Designing an antibody Fv against an Ig-like domain-containing protein from Adineta steineri

Target sequence: MNDVTRLATAGSGLTSDYSLFSTGTWVRFSGAGGTQIITSSPGLYHCTAQYSGWYSGSLPSSGETVNGTVCYTYSASSCYYANIISVTNCGSFYVYDLVNPSMSYMRYCTV

Starting Fv, numbered sequentially along each chain: VH: QVQLQESGPGLVAPSQSLSITCTVSGFSLTDYDVNWVRQPPGKGLEWLGMIQYDGDTNYNSALKSRLSISKDNSKSQVFLKMNSLHTDDTARYYCARTGDFLKLYWGQGTTLTVSS VL: DIVLTQSPASLSASVGETVTITCRASGNLNYNLAWYQQKQGKSPQLLVYYAFNLADGVPSRFSGSGSGTQYSLKINSLQPDDFGSYYCQHQDNHLLTFGGGTKLEIK

The two are predicted to dock like this:
């Protein structure tokens, strides 16, 4: 995926990830739209969404796969909602087995 | 320290209206959602509704026609209003704040008795 | 709307026993499930959040487990202080749902 509206530096919007992903189909972020899910909360109103999704889990070593938590920022909470994803380290980039967030206006944010 | 305290009339006649106030401290109402939950004597917990940090409201669909939730952010108060009371509305009424990981932080509750 | 079905509705057990309370959901909760303990005359107290995490001050003999539509609360080595009611709870799209509760009585 290469989508600059998903960058953690992108502003507010009404975009949602609630219907975009299929479990078992691994995703790579690339290009100007960022190369990985951001690993700290960017705060509310980023990634052209309302509730910013960020990866709070451990990152895998090269060649390894881990399950980790994505947190979504909502109001003053950096982790109001959460879901579990899988992350694989392919050496020079990460791939993600993403799930759809359970609410509107929640989005995985990239850097 | 997060604290919530409910206050209400205690006893109300059928067909009248209930007004309960939740006074909060240790957080701002512009930062967190607040829920209302009741528990009839000897029965389980029933969610009534919430007011979101930005003022939007959500209600239990079975009770929606009788409920109104509002707040005054500057006074740190959340209000529950319920019309057309029945004896079945006799319960302990709680307010509860939703926080990280959807954790609820509860008040002590206030008892409402609906009786002639 | 998500419906939570707790079982059993009531349970009697002796001090020192291990018990398990279950919560079945009508849809995937994605680990957004909490367990609350309520002693008679008291407000509910958080035991477990995000399906697995013990709240501060909760003894390690409590544990949560589950995924998808089925979750459990396990209490090892029951103590006299553990009797009361237990509720599972979920929130989705700003709608909260409680399970029907489980009353735990110590023999």
């Amino acid at each position: 995926m290469n989508d600059v509206t998903r960058l953690a530096t992108a502003g507010s919007g009404l975009t949602s990830d609630y219907s975009l992903f299929s479990t078992g189909t691994w995703v790579r972020f690339s290009g100007a739209g960022g190369t990985q899910i951001i690993t700290s909360s960017p705060g509310l109103y980023h990634c052209t969404a309302q509730y910013s999704g960020w990866y709070s889990g451990s990152l895998p070593s090269s060649g390894e796969t881990v399950n980790g938590t994505v947190c979504y920022t909502y109001s003053a909470s950096s982790c109001y909602y959460a879901n579990i994803i899988s992350v694989t380290n392919c050496g020079s980039f990460y791939v993600y087995d993403l799930v759809n967030p359970s609410m509107s206006y929640m989005r995985y944010c990239t850097v | 320290q997060v604290q919530l305290q409910e206050s209400g009339p205690g006893l109300v006649a059928p067909s009248q209206s209930l007004s309960i106030t939740c006074t909060v401290s240790g957080f701002s109402l512009t930062d967190y959602d607040v829920n209302w939950v009741r528990q009839p004597p000897g029965k389980g917990l029933e969610w009534l509704g919430m007011i979101q940090y930005d003022g939007d409201t959500n209600y239990n669909s079975a009770l929606k026609s009788r409920l109104s939730i509002s707040k005054d952010n500057s006074k740190s108060q959340v209000f529950l209003k319920m019309n057309s009371l029945h004896t079945d509305d006799t319960a302990r009424y709680y307010c509860a704040r939703t926080g990280d990981f959807l954790k609820l932080y509860w008040g002590q509750g206030t008892t409402l008795t609906v009786s002639s | 709307d998500i419906v939570l079905t707790q079982s059993p509705a009531s349970l009697s057990a002796s001090v020192g026993e291990t018990v398990t309370i279950t919560c079945r959901a009508s849809g995937n909760l994605n680990y957004n499930l909490a367990w609350y303990q309520q002693k008679q005359g008291k407000s509910p107290q958080l035991l477990v959040y995000y399906a697995f995490n013990l709240a501060d001050g909760v003894p390690s003999r409590f544990s949560g487990s589950g995924s998808g539509t089925q979750y459990s609360l396990k209490i090892n080595s029951l103590q006299p202080d553990d009797f009361g009611s237990y509720y599972c709870q979920h929130q989705d799209n700003h709608l909260l749902t409680f399970g029907g509760g489980t009353k735990l009585e110590i023999k």

All structures here are modelled, so every effect on binding is a prediction rather than a measurement.

1. What does VH Y53→F + VL Q91→E do to the starting design? Computed binding goes up, and this becomes the running best. In CDR-H2, F53 keeps the tyrosine's packing on target Y74 and S75 and adds L44, which may suit a ring without a hydroxyl. In CDR-L3, Q91 grazed target Y81, while E91 grazes Y80 and M103. Neither substitution can be credited alone.

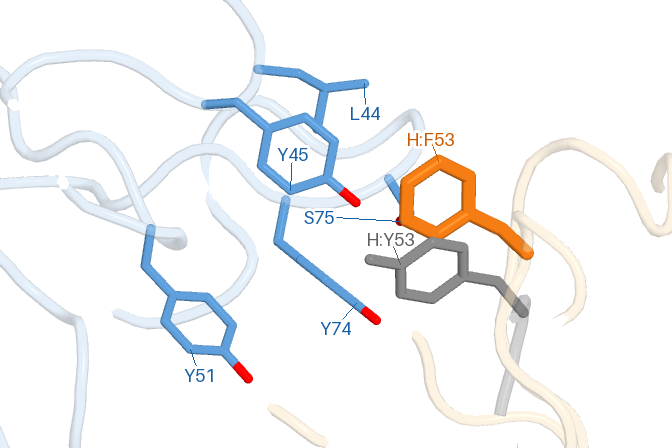
VH Y53→F near target L44, Y74 and S75, with the old side chain gray, the new one orange and target residues blue. Only one of the repeated predictions is pictured each time, with dashes for its possible hydrogen bonds; the discussion ignores those that don't recur across predictions.

2. How does VH Q52→R fare in CDR-H2? Computed binding goes up sharply, and R52 joins the running best. Arginine keeps glutamine's hydrogen bond to target Y74 and also packs against it, as its long, flat-tipped side chain allows. VH D100 meanwhile trades a hydrogen bond to target S77 for packing there and bonds to the backbone of S78 and C79. Both changes may contribute.

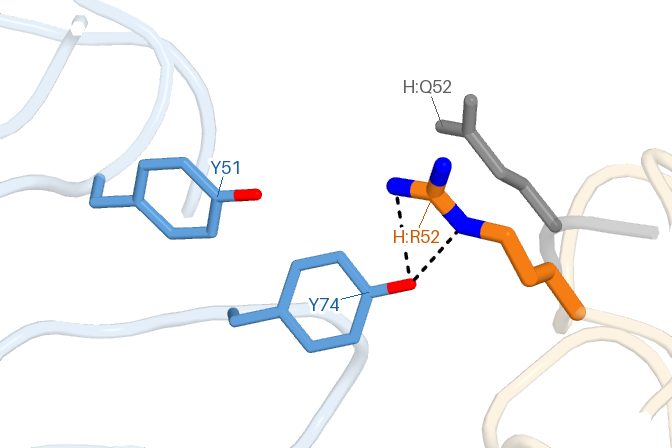
VH Q52→R beside target Y51 and Y74.

3. What follows from VH D31→S + VH D100→Q? Computed binding goes down. In CDR-H1, S31 keeps its backbone hydrogen bond to target S75 but loses A76. In CDR-H3, Q100 only brushes the target where aspartate bonded to the backbone of S78 and C79. The pose shifts, and either loss could be responsible.

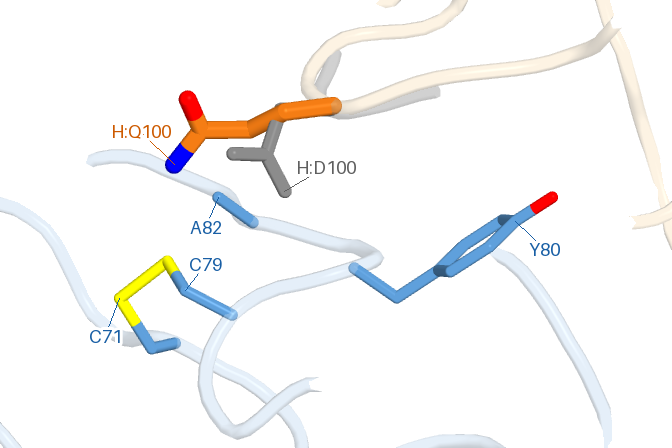
VH D100→Q near target C79, Y80 and A82, with the old binder overlaid on the new pose.

4. And VH T98→K, in CDR-H3? There is a steep drop in computed binding. Lysine still packs on target Y80 and adds a hydrogen bond through its own backbone, but VL N30, Y31 and N32 lose their contacts with target A82 to I84. A long, charged side chain here may disturb how VL sits.

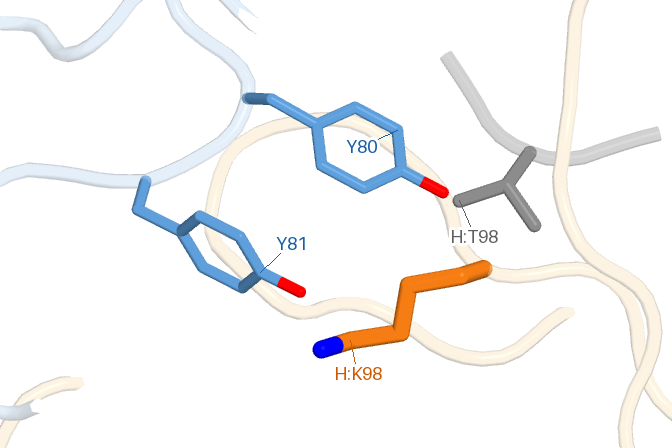
VH T98→K beside target Y80 and Y81.

5. What happens with VH D100→N alone? Computed binding goes far down. Asparagine is nearly the same size, yet it loses the bonds to the target's S78 and C79 backbone and hardly reaches C79 and Y80 as the pose moves. Backbone NH groups are good partners for a carboxylate, so this loop probably favors aspartate's charge and two acceptor oxygens.

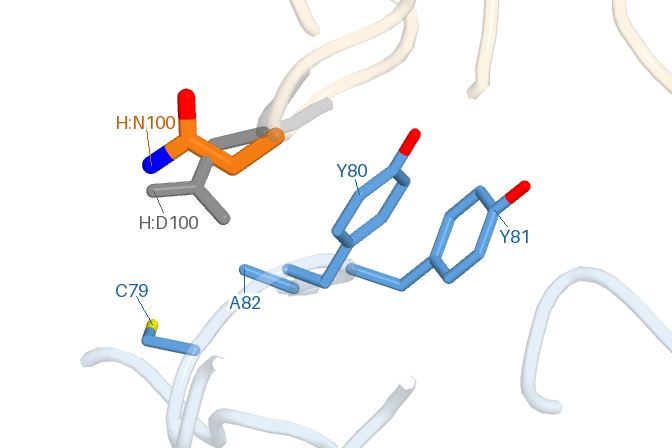
VH D100→N near target C79 to A82, with the old binder overlaid on the new pose.

6. Where does VH Y32→L + VH D100→T lead? Computed binding goes down. Y32 in CDR-H1 rested on target A76, whereas leucine just skims Y80. Threonine retains a hydrogen bond to the target's C79 backbone but not to S78. The pose shifts, and new bonds from VH D33 to target Y80 and Y81 apparently do not compensate.

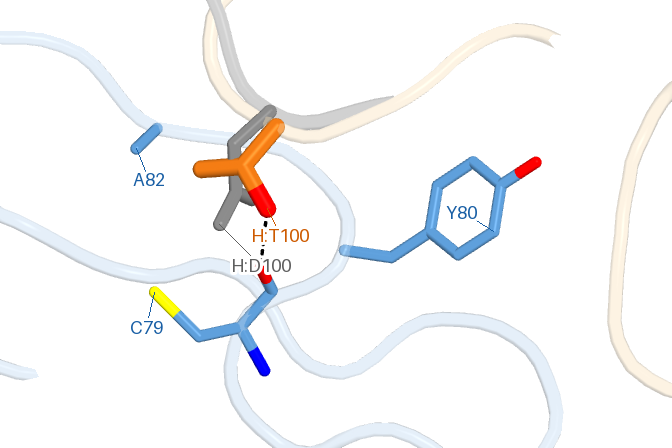
VH D100→T near target C79, Y80 and A82, with the old binder overlaid on the new pose.

7. Does VH D31→E make a difference? Computed binding holds about level, so D31 stays. Glutamate repeats the hydrogen bonds to target S75 and A76 and the packing on A76. Both bonds come from the binder's backbone, which may explain why extra side-chain length matters little.

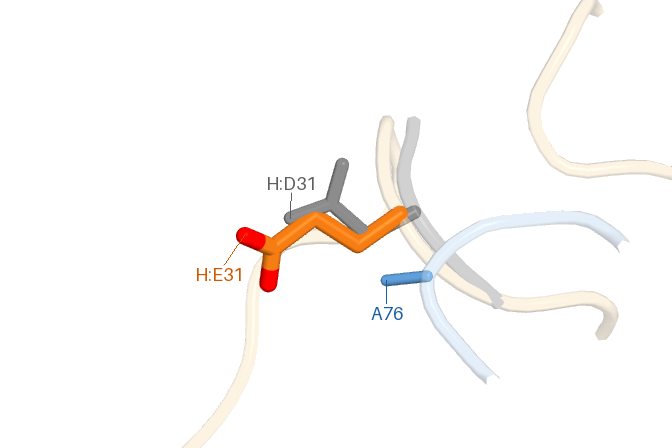
VH D31→E beside target A76.

8. What comes of VH D100→H + VL Y50→M? Computed binding goes down a long way. Histidine bonds to and packs on target S77, but gives up the backbone of S78 and C79. In CDR-L2, Y50 lay against target A82, while methionine finds no lasting contact. The cost cannot be divided between them.

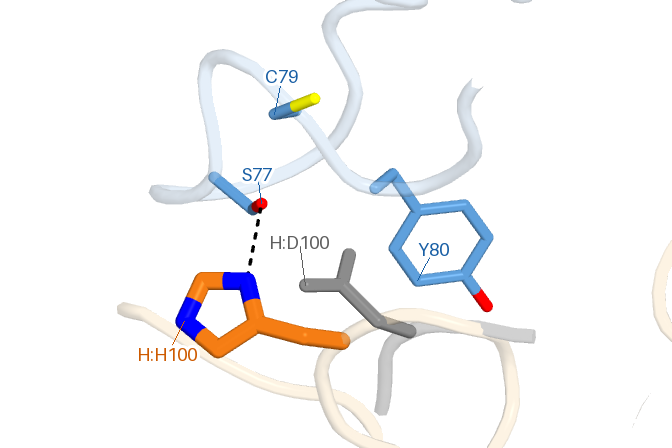
VH D100→H near target S77, C79 and Y80, with the old binder overlaid on the new pose.

9. How about VH F53→V? The result is a large fall in computed binding. In the running best, phenylalanine spans target L44, Y45, Y74 and S75, whereas valine only grazes S75. Both are hydrophobic, so this patch seems to need the reach and broad face of a ring.

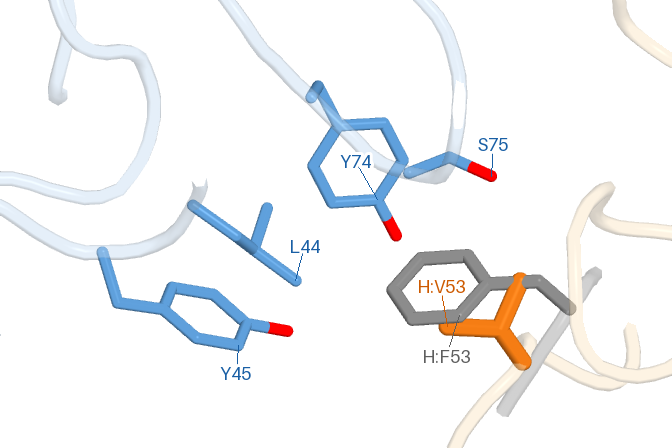
VH F53→V with target L44, Y45, Y74 and S75.

10. What is the effect of VH R52→A + VL N32→F? Computed binding goes down. Alanine is too short to keep arginine's hydrogen bond and packing on target Y74. In CDR-L1, phenylalanine packs on target Y81 but cannot make asparagine's bond to the A82 backbone. The drop fits the value of R52 in trial 2, though F32 may share the blame.

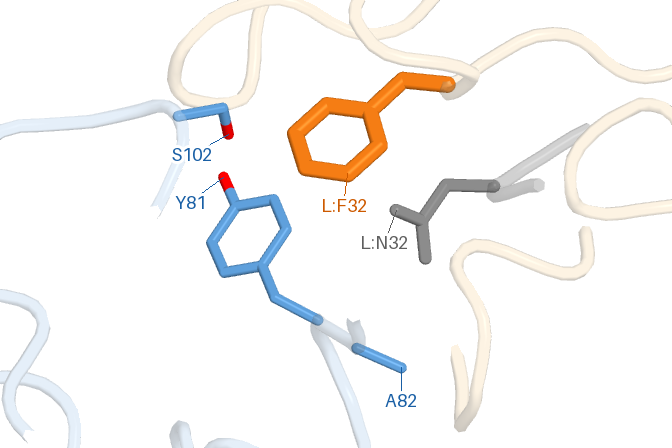
VL N32→F near target Y81, A82 and S102.

11. What does VH Y32→I + VH D100→E bring? Down goes computed binding. Isoleucine has no stable contact, where tyrosine packed on target A76. Glutamate bonds to target S77 and packs on Y80, but misses the S78 and C79 backbone. Charge alone may therefore be insufficient at position 100, although the accompanying substitution clouds that inference.

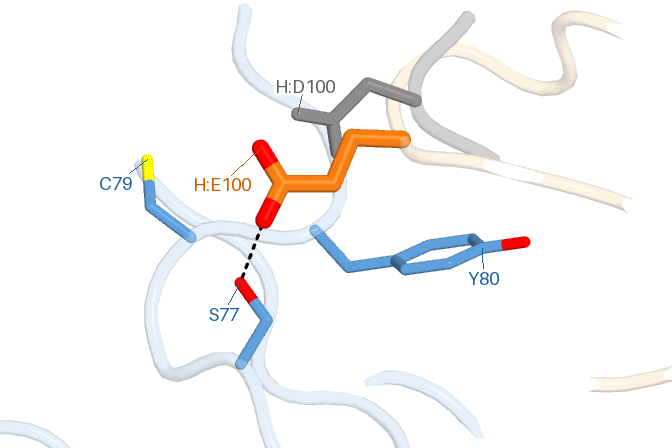
VH D100→E near target S77, C79 and Y80, with the old binder overlaid on the new pose.

12. How does the interface respond to VL Y50→W? Computed binding hardly moves, and Y50 is retained. Tryptophan extends the packing from target A82 to T69, N83 and I84, while VH R52 loses its hydrogen bond to target Y74. The two may cancel, and a wider footprint need not mean tighter predicted binding.

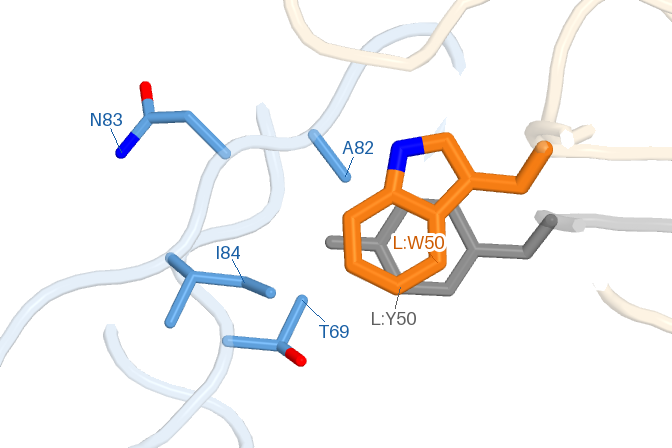
VL Y50→W with target T69, A82, N83 and I84.

13. What about VL E91→Y? Computed binding goes down markedly. In the running best, E91 hydrogen-bonds to target Y80 and Y81 and packs on Y80. Tyrosine exchanges all this for packing on M103, and in the shifted pose VH loses contacts with target A76 and S77. The ring is probably too bulky for a site that suits a flexible acceptor.

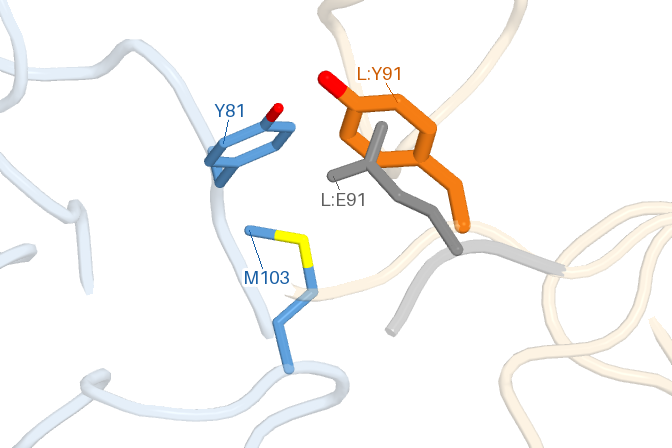
VL E91→Y near target Y81 and M103, with the old binder overlaid on the new pose.

14. Does VH L102→N, in CDR-H3, change matters? Computed binding is essentially unchanged, so L102 remains. Asparagine preserves the packing on target Y80 and Y81 and forms hydrogen bonds to the Y80 backbone, but CDR-L1 loses contacts with target A82 to I84. These changes may offset each other.

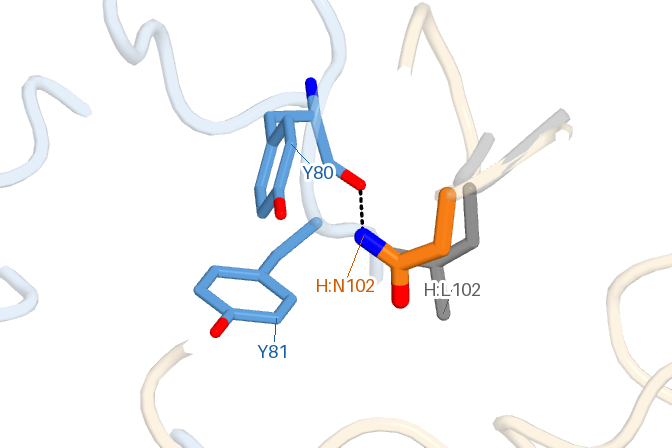
VH L102→N beside target Y80 and Y81.

15. What results from VH D33→I + VL Y50→L? Computed binding goes down heavily, and the complex can no longer be modelled reliably. D33 in CDR-H1 bonded to and packed on target Y74, and Y50 packed on A82. Isoleucine's side chain cannot hydrogen-bond and leucine lacks a ring, but without a dependable pose the cause is uncertain.

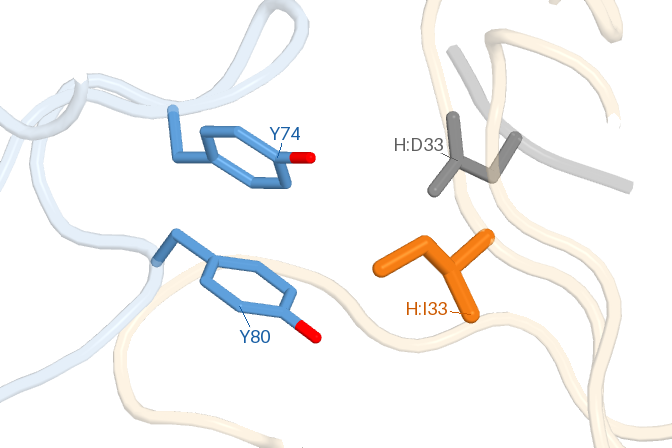
VH D33→I with target Y74 and Y80.

16. How does VH F101→Y, in CDR-H3, compare? Computed binding stays much the same, and F101 is kept. Both residues pair their backbone with that of target C79 and Y80, and both pack on C79 and A82. The added hydroxyl appears neither to help nor to interfere.

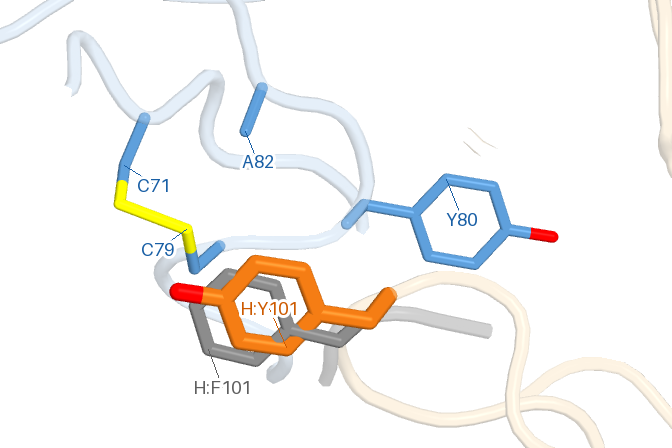
VH F101→Y with target C71, C79, Y80 and A82.

17. What does VL Y31→R do in CDR-L1? Computed binding goes up, and R31 enters the running best. Arginine packs on target I84 just as tyrosine did, presumably through its hydrocarbon stem. The contacts do not explain the gain.

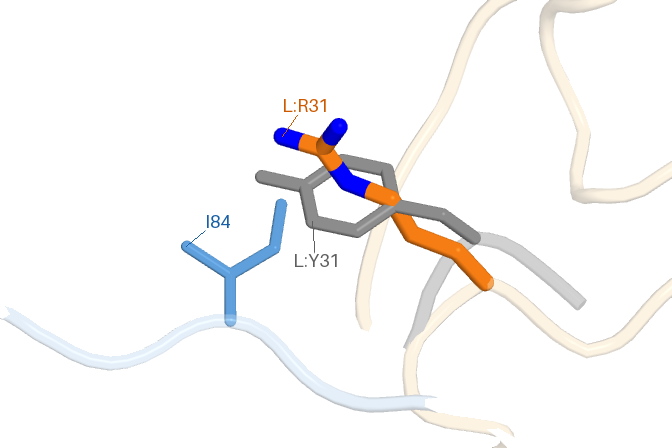
VL Y31→R beside target I84.

18. And VH D100→A + VH F101→L? Computed binding goes down substantially. Alanine loses the hydrogen bonds to target S77, S78 and C79. Leucine holds on to the backbone pairing with target Y80 and the packing on A82, but lets go of C79. The pose shifts, plausibly because these neighbors anchor CDR-H3 together, though their separate effects are unresolved.

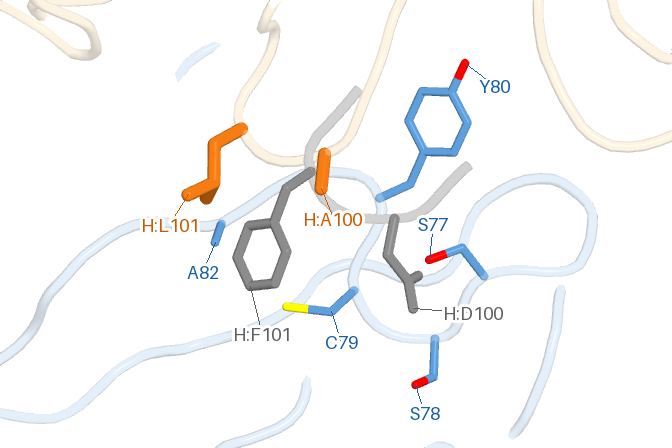
VH D100→A + VH F101→L with target S77 to Y80 and A82.

The best design overall comes from trial 17 and carries VH Q52→R + VH Y53→F + VL Y31→R + VL Q91→E. Its computed binding is far above that of the start, and its interface is modelled with confidence.

Final sequences: VH: QVQLQESGPGLVAPSQSLSITCTVSGFSLTDYDVNWVRQPPGKGLEWLGMIRFDGDTNYNSALKSRLSISKDNSKSQVFLKMNSLHTDDTARYYCARTGDFLKLYWGQGTTLTVSS VL: DIVLTQSPASLSASVGETVTITCRASGNLNRNLAWYQQKQGKSPQLLVYYAFNLADGVPSRFSGSGSGTQYSLKINSLQPDDFGSYYCQHEDNHLLTFGGGTKLEIK

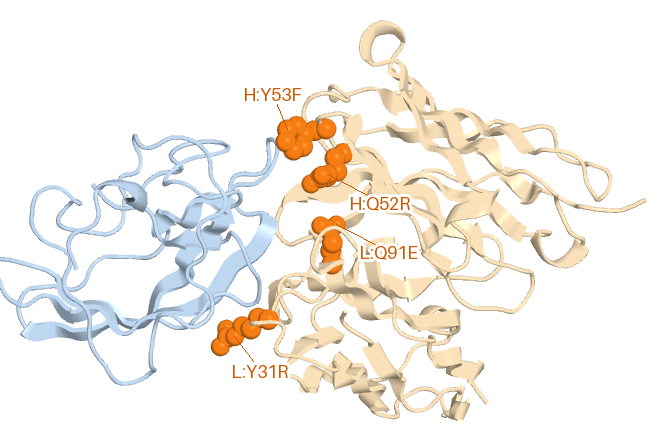
The final complex, with the target pale blue, the binder pale orange and side chains that differ from the start as orange spheres.

The predictions favor a binder that grips the target from Y74 to I84. At target Y74, they favor arginine at VH 52, alongside a hydrogen-bonding D33 and a ring at VH 53 that also covers L44 and Y45. Target S75 and A76 meet the backbone of VH 31, where either acid serves, and VH Y32 rests on A76. For the target's S77 to C79 loop, they favor aspartate at VH 100: every design replacing it fares worse, although only asparagine is tested alone. Next to it, VH 101 accepts phenylalanine or tyrosine.

Around target Y80 and Y81, the models prefer compact threonine at VH 98 and glutamate at VL 91, with leucine or asparagine at VH 102. Toward target A82 to I84, they favor arginine at VL 31, with N32 retained and tyrosine or tryptophan at VL 50. The clearest things to avoid are lysine at VH 98, tyrosine at VL 91, valine at VH 53 and even a close mimic of aspartate at VH 100.